Interviewer: The target is an HTH araC/xylS-type domain-containing protein from a Verrucomicrobiota bacterium: MFKKATGISFIDYLSRARVEKSQTLLLNPNSRISEAAFASGFHSMTNFNRAFRRIVGRSPTQFRELLPKLRRSGRNGQ

The starting binder is a nanobody: QVQLVESGGGLVQAGGSLRLSCAASGYTSSIYLMGWFRQAPGKEREGVAAMILRTDFPLYADSVKGRFTISRDKGKNTVYLQMDSLKPEDTATYYCAALMNSDIESDSFHWGQGTQVTVSS

Predicted structure:
């Protein structure tokens, strides 16, 4: 039913919701990436990493590394 | 080449609100993140809030969580910073910043010219 109505598979919709939840969990610098993935509803790190990169545009590790850059001025701010 | 134009700064009493806007033009399809930094006299420039445009995911400095809200217009490269419950400590020049997909590894932000926010006690 849902799949026909939206043109988006139910699995793809769930993956987006799970990735969005994982972005929030990854804000905690002390959490393990695997713990964020499983708490978000993924059962495989392979599937998590693939879905996260597809939706967010970078790996979970690269996303987390962005946070310290925002606390510092950019290079052009020098 | 991307250009960033800020607006919405001003003078406001403590407890008041302001809304900043930043409009991006030029090669805007390559923008990964847009956000706001601020700098008070004698202090280092610090990040305030940012948004990853692919997912509309907001990021906030601890000092502004719960008081500031970043948002964007769908279909436009315009981001807003709603600043509520303003404190004198929020007084600074606020700069819009953009990180392009091609500049992520280089940390090369593109900057607006800044807009002044002054919060009187």
């Amino acid at each position: 039913m849902f799949k026909k109505a939206t043109g988006i598979s139910f699995i793809d919709y769930l993956s987006r919701a799970r990735v969005e939840k994982s972005q929030t969990l990854l804000l905690n610098p002390n959490s393990r990436i695997s713990e964020a993935a499983f708490a978000s509803g993924f059962h495989s790190m392979t599937n998590f990493n693939r879905a996260f990169r597809r939706i967010v545009g970078r790996s979970p590790t690269q996303f987390r590394e962005l946070l310290p850059k925002l606390r510092r001025s950019g290079r052009n701010g020098q | 080449q991307v250009q960033l134009v800020e607006s919405g700064g001003g003078l406001v009493q403590a407890g008041g609100s302001l809304r900043l806007s930043c409009a991006a033009s030029g090669y805007t399809s390559s923008i990964y993140l847009m956000g706001w930094f601020r700098q008070a006299p004698g202090k280092e420039r610090e990040g305030v809030a940012a948004m990853i445009l692919r997912t509309d995911f907001p990021l906030y400095a601890d000092s502004v969580k719960g008081r500031f809200t970043i948002s964007r217009d769908k279909g436009k490269n315009t981001v807003y910073l709603q600043m509520d419950s303003l404190k004198p400590e929020d007084t600074a020049t606020y700069y819009c910043a953009a990180l392009m997909n091609s500049d992520i590894e280089s940390d090369s932000f593109h900057w607006g010219q800044g807009t002044q926010v002054t919060v009187s006690s």

Where do they meet, numbering each chain sequentially?

Designer: On a largely helical patch of the target, where L27, I55, V56, F63, L67 and L70 offer hydrophobic surface, bordered by Q23, R58 and K69. The binder's CDR2 covers much of it, helped by CDR1, CDR3 and the framework. Every structure and binding outcome here is computed, and none is measured.

Interviewer: Each round alters the parent, the best design so far. Is the interaction likely to be reinforced by Y32->A/R54->S?

Designer: No, likely undermined. In the parent, Y32 rests against target R58, while binder R54 hydrogen-bonds to the backbone of target R54 and touches G57. The variant has no reliable placement. Short side chains probably cannot span those gaps, though either replacement could be responsible.

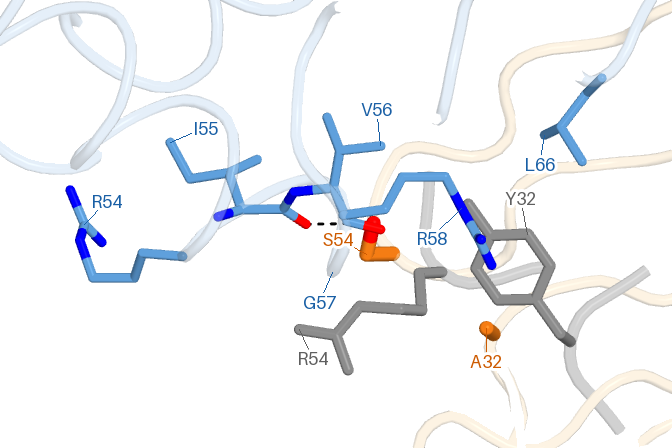
Y32->A/R54->S near target R54, G57 and R58, with old side chains gray, new ones orange and target residues blue. Throughout, dashed lines are the polar contacts of just the one model drawn; only those that persist from model to model count as bonds in the text.

Interviewer: How does L59->A affect the thermodynamic favourability of binding?

Designer: It is predicted to drop sharply. L59 in CDR2 lies against target L67 and L70, and with alanine no dependable complex emerges. Trimming it presumably leaves a hole between hydrophobic surfaces.

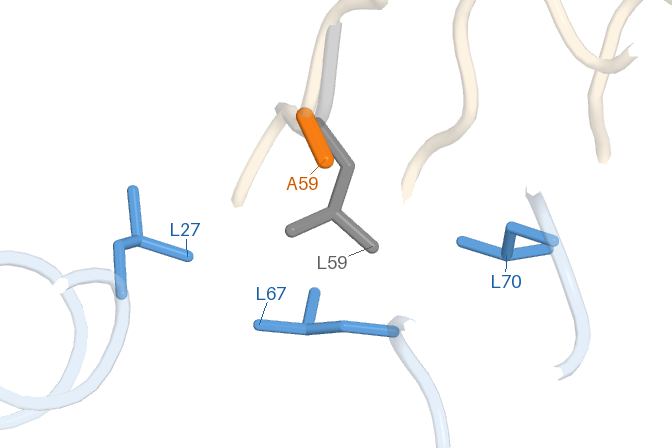
L59->A laid onto the parent's pose, near target L27, L67 and L70.

Interviewer: Is the L33->F variant going to bind worse?

Designer: Yes, much worse, by prediction. L33 in CDR1 touches target L70, and the variant's position is uncertain. Phenylalanine is still hydrophobic, so its larger, rigid ring may simply not fit.

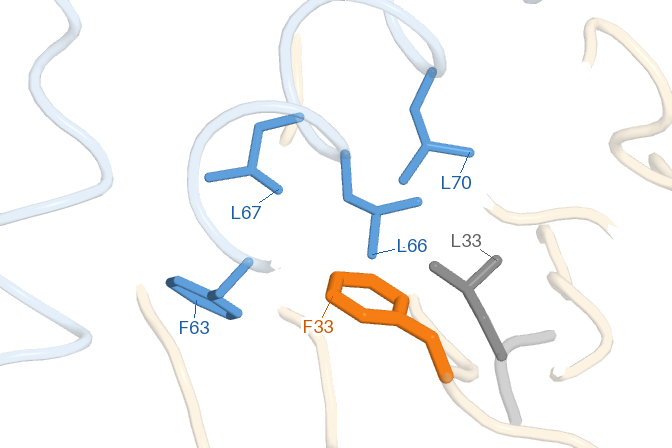
L33->F near target F63, L66, L67 and L70.

Interviewer: What is the impact of I104->E/S106->T on binding strength?

Designer: Predicted strength increases greatly, making this the parent. In CDR3, I104 lies against target R58 and makes a backbone hydrogen bond to K69; E104 instead hydrogen-bonds to target Q62. S106 grazes target R75, whereas T106 has no lasting partner. The binder shifts, bringing Y32 onto target V56 and L99 onto L66. An acid plausibly suits this arginine-rich edge, but the replacements are not tested separately.

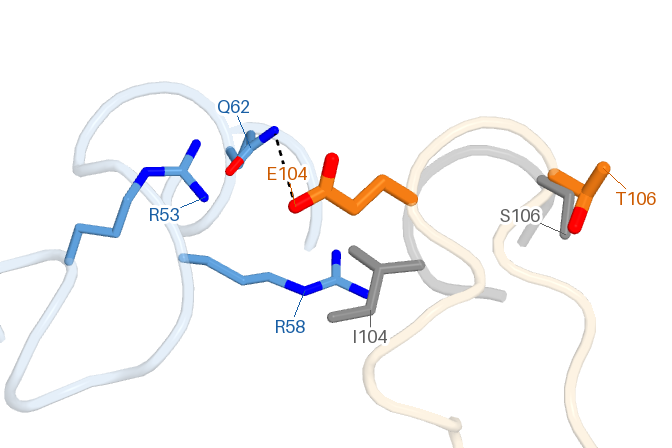
I104->E/S106->T near target R53, R58 and Q62, with the old binder laid onto the new pose.

Interviewer: True or false: the Y32->W/L99->M variant and the parent bind about equally?

Designer: False; it is predicted to bind better and becomes the parent. Y32 touches target V56, G57, R58 and L66. Tryptophan keeps all but G57 and adds a hydrogen bond to the V56 backbone, for which its ring NH is a natural donor. M99, like the leucine, meets target L66. Binder E104 gains target R58, while L33 leaves L70. The new bond may help, though credit is shared.

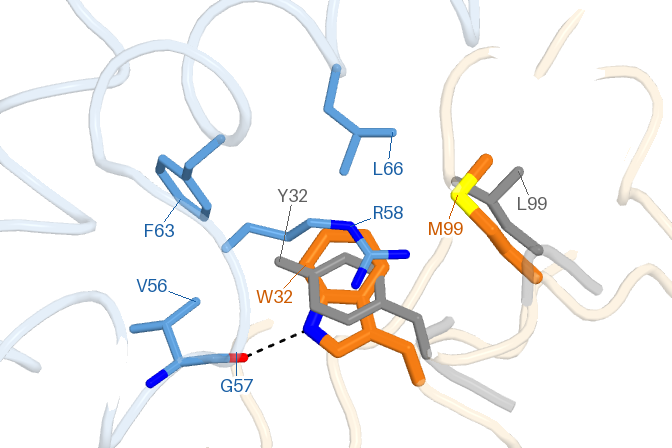
Y32->W/L99->M near target V56, R58 and L66.

Interviewer: Is W32->Y/T55->W likely to reinforce the interaction?

Designer: No, likely badly undermined. This removes W32, with its bond to target V56, and T55, which hydrogen-bonds to target Q23 and nestles against I55 and V56. No trustworthy pose results. Tyrosine is accommodated at 32 in earlier parents, so I suspect crowding at 55.

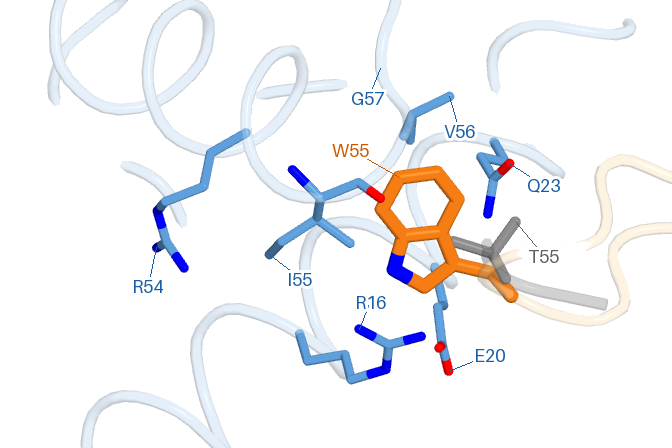
T55->W laid onto the parent's pose, near target Q23, I55 and V56.

Interviewer: What does W32->Y/M100->L do to the favourability of binding?

Designer: It goes down in the prediction. Y32 still touches target V56 and R58 but loses L66 and the backbone bond. L100 retains methionine's main-chain bond to target R58, which needs no particular side chain. Binder E104 loses R58, while W111 gains target G77. That suggests tryptophan matters at 32, without isolating it.

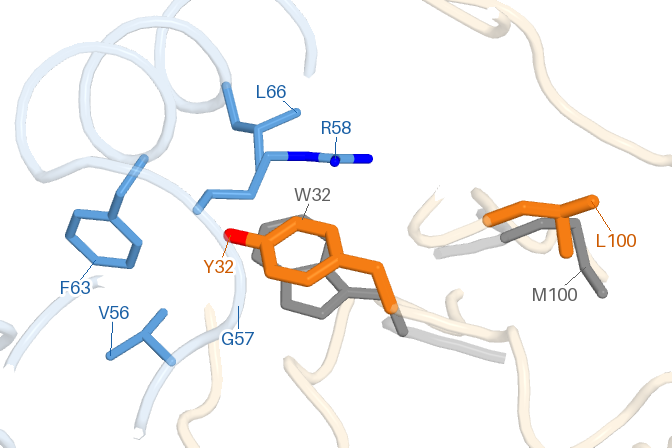
W32->Y/M100->L near target V56, R58 and L66.

Interviewer: Will the R54->K/F57->K variant bind worse?

Designer: Yes, it is expected to be far worse. Binder R54 bonds with target R16 and R54, and F57 spreads across target Q23, T24, L27 and F63. The variant cannot be placed with confidence. Lysine at 57 would bring charge onto a largely hydrophobic patch, a likely cost.

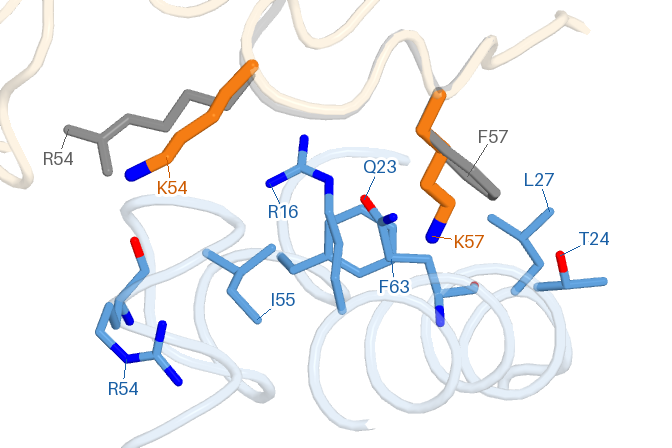
R54->K/F57->K laid onto the parent's pose, near target Q23, L27, R54 and F63.

Interviewer: How does binding strength respond to R54->L/F57->T?

Designer: Predicted strength falls steeply, again without a settled pose. Leucine lacks arginine's side-chain hydrogen-bond donors, and threonine is probably too small to cover what the phenylalanine covers. Their separate costs remain unknown.

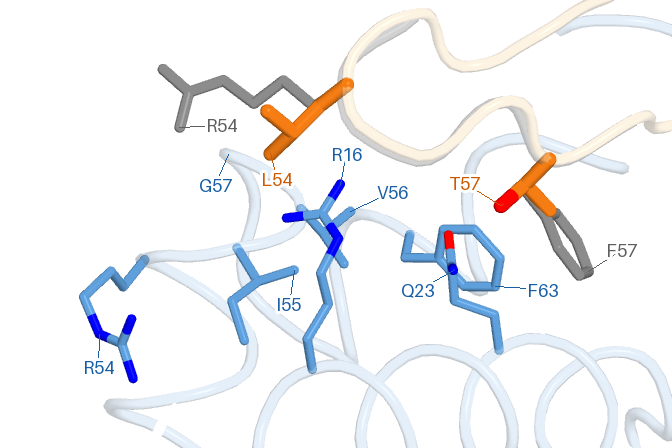
R54->L/F57->T laid onto the parent's pose, near target Q23, R54 and F63.

Interviewer: True or false: the A50->L variant and the parent bind about equally?

Designer: False; modelled binding is better, and this becomes the parent. Alanine in CDR2 only brushes target L70, whereas leucine reaches L66 and L70, apparently filling spare room. The pose adjusts: framework E46 meets target R72, and G47 forms a backbone hydrogen bond with target K69. Binder L59 trades target L67 for L27, and F37 loses L70.

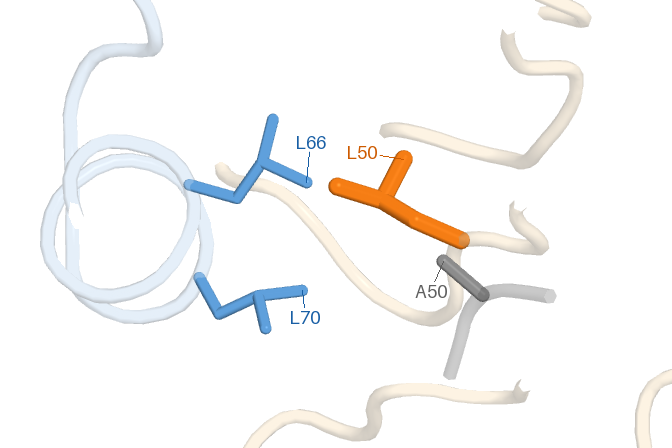
A50->L beside target L66 and L70.

Interviewer: Is the interaction likely to be reinforced by T55->V?

Designer: No, likely severely undermined. Valine has nearly threonine's shape but no hydroxyl. The bond to target Q23 disappears, and only the I55 contact remains. The binder shifts, with E46 leaving target R72 and F57 leaving T24. The hydroxyl appears to help position this loop.

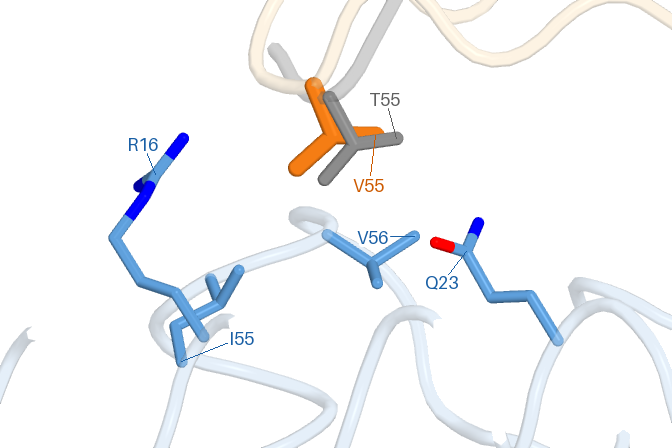
T55->V near target Q23, I55 and V56.

Interviewer: How is favourability affected by L50->F/F109->L?

Designer: It is computed to go down. F50 keeps target L70 but loses L66, and L109 gives up the phenylalanine's contact with target K69. The pose moves, costing the framework contacts from E46 and G47, although binder L59 and M99 pick up target L67 and L66. The ring may overfill position 50, but 109 could also be responsible.

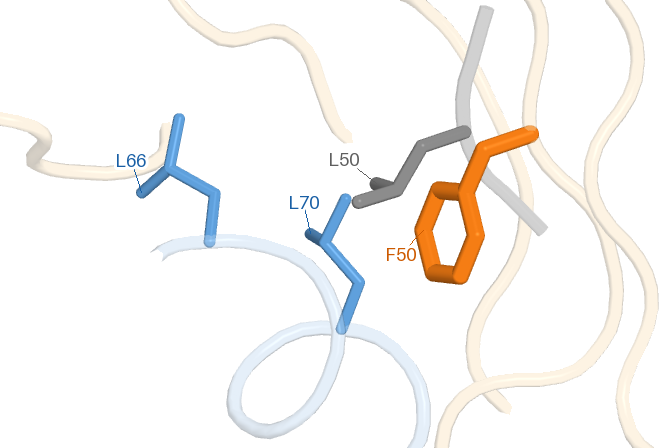
L50->F beside target L66 and L70.

Interviewer: Is the R54->W/D103->E variant going to bind worse?

Designer: Yes, far worse in the model. W54 lies on target V56 and G57 without arginine's bond to the target R54 backbone. D103 skims target R58, while E103 has no steady partner. As the binder shifts, W32 loses its backbone bond and E104 loses the salt bridge it makes to target R53 in the parent. Added hydrophobic contact seems a poor trade for these polar links.

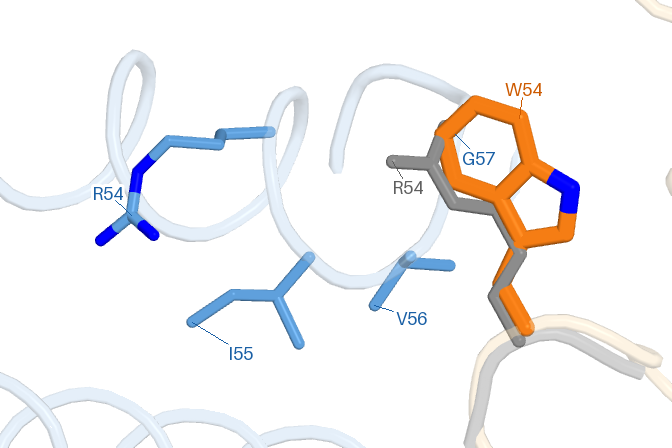
R54->W near target R54, V56 and G57.

Interviewer: What is the impact of T55->Y on binding strength?

Designer: A large predicted decrease, with no credible pose. Tyrosine has a hydroxyl, but at the end of a bulky ring that probably cannot fit where threonine meets target Q23, I55 and V56.

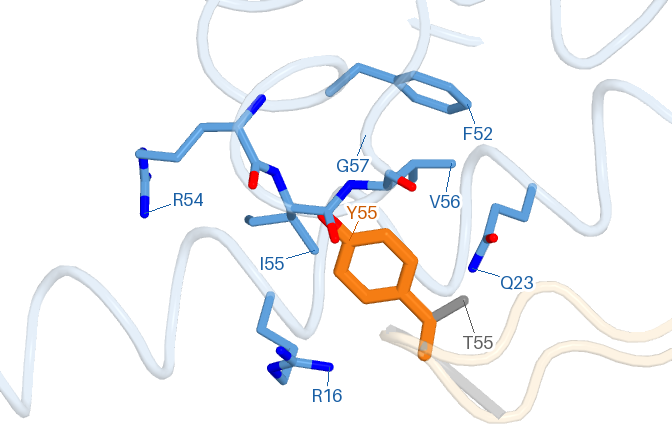
T55->Y laid onto the parent's pose, near target Q23, I55 and V56.

Interviewer: True or false: the I52->F variant and the parent bind about equally?

Designer: False; it is predicted to bind far worse. I52 in CDR2 fits among target V56, F63 and L66, while phenylalanine keeps only F63. Binder W32 loses its backbone bond and L33 loses target L66, despite new contacts for T55 and L59. The ring may wedge the surfaces apart.

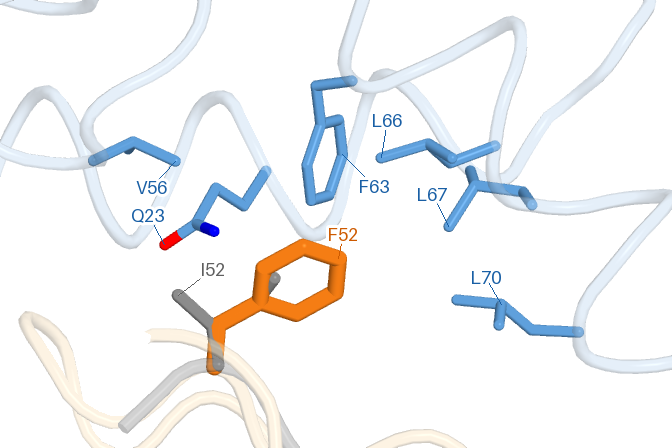
I52->F near target V56, F63 and L66.

Interviewer: Is I52->V/F109->V likely to reinforce the interaction?

Designer: No, likely undermined. V52 also keeps only target F63, and V109 loses hold of target K69. W32's backbone bond goes, although binder D107 gains a salt bridge to target R58. With both a larger and a smaller residue losing the same neighbours, isoleucine looks well sized, though 109 clouds this comparison.

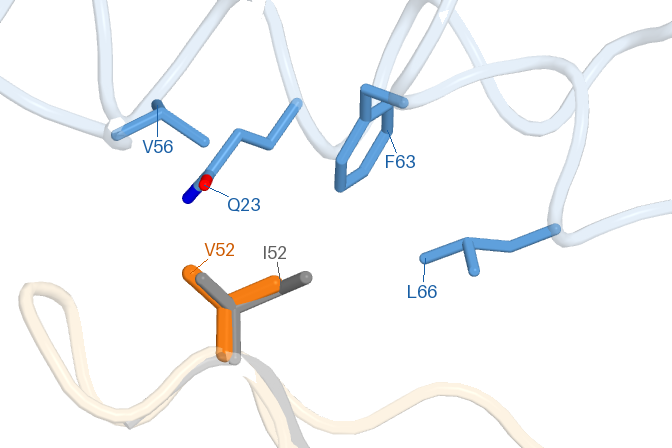
I52->V near target V56, F63 and L66.

Interviewer: What happens to favourability with T55->S/F109->H?

Designer: It drops sharply in the prediction. Serine keeps the bond to target Q23 but, lacking threonine's methyl, no longer sits against I55 and V56. H109 scarcely reaches target K69, and binder D107 loses its salt bridge to that lysine. A hydroxyl alone may be insufficient at 55, though the histidine could share the blame.

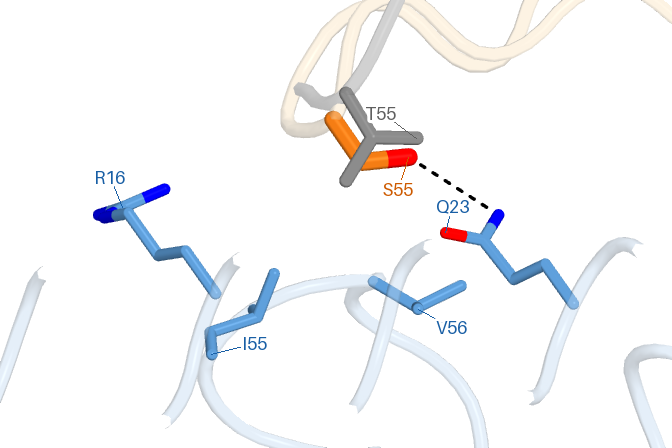
T55->S near target Q23, I55 and V56.

Interviewer: Will the R54->K/T55->I variant bind worse?

Designer: Yes, much worse, as modelled. K54 preserves the bond to the target R54 backbone and swaps G57 for I55. The new isoleucine touches target I55 and V56 but cannot bond to Q23, and binder F57 slips off target T24 and L27. As with valine, the missing hydroxyl is a plausible cause.

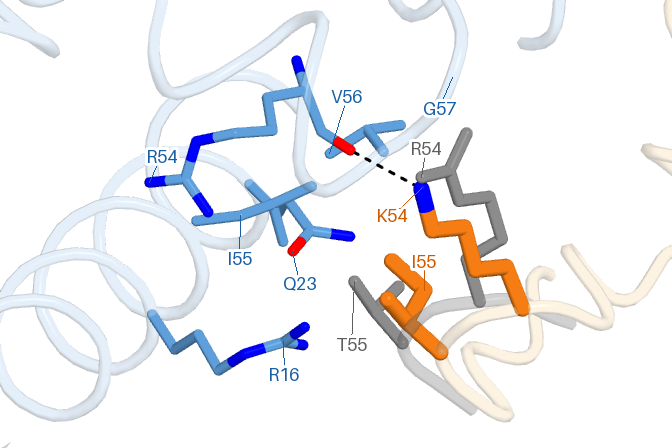
R54->K/T55->I near target Q23, R54, I55 and V56.

Interviewer: How does L59->M/D107->Q change binding strength?

Designer: Predicted strength is about the same, so the parent stays. M59 keeps target L27 and L66 and exchanges L70 for F63. Q107 replaces aspartate's salt bridge to target K69 with a hydrogen bond to target E65. Unlike alanine, methionine seems to supply enough hydrophobic bulk, although the two effects could be cancelling.

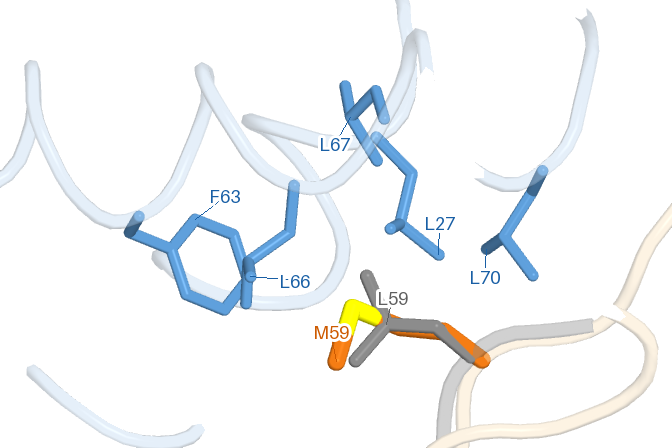
L59->M near target L27, F63, L66 and L70.

Interviewer: Which design comes out best?

Designer: The one carrying Y32->W/A50->L/L99->M/I104->E/S106->T, predicted to bind far better than the start, with a confidently modelled interface: QVQLVESGGGLVQAGGSLRLSCAASGYTSSIWLMGWFRQAPGKEREGVALMILRTDFPLYADSVKGRFTISRDKGKNTVYLQMDSLKPEDTATYYCAAMMNSDEETDSFHWGQGTQVTVSS

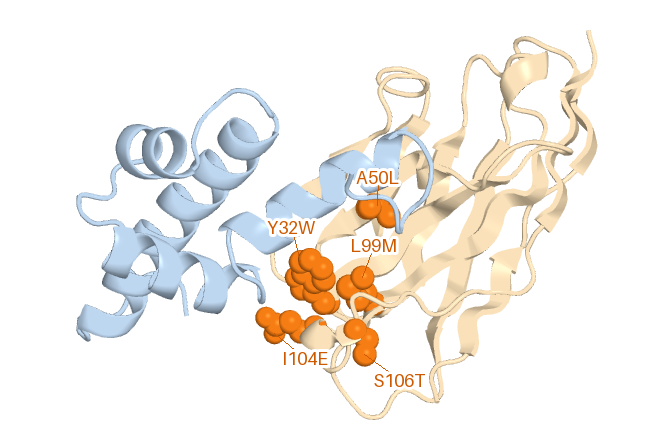
The final complex, target pale blue and binder pale orange, with side chains that differ from the start as orange spheres.

Interviewer: What does this target want from a binder?

Designer: The predictions favor closely fitted hydrophobic side chains over target L27, V56, F63, L66 and L70: leucine at binder positions 33 and 50, isoleucine at 52, and leucine or perhaps methionine at 59. Position 55 favors threonine, offering a hydroxyl to target Q23 and a methyl for the neighbouring hydrophobic surface.

Paired replacements give less certain support to binder W32 and R54 for bonds to the target backbone, F57 and F109 for broad contact, and E104 facing target R53, R58 and Q62. The predictions disfavor aromatic rings at 33, 52, 55 and possibly 50, alanine at 59, and any tested departure from threonine at 55.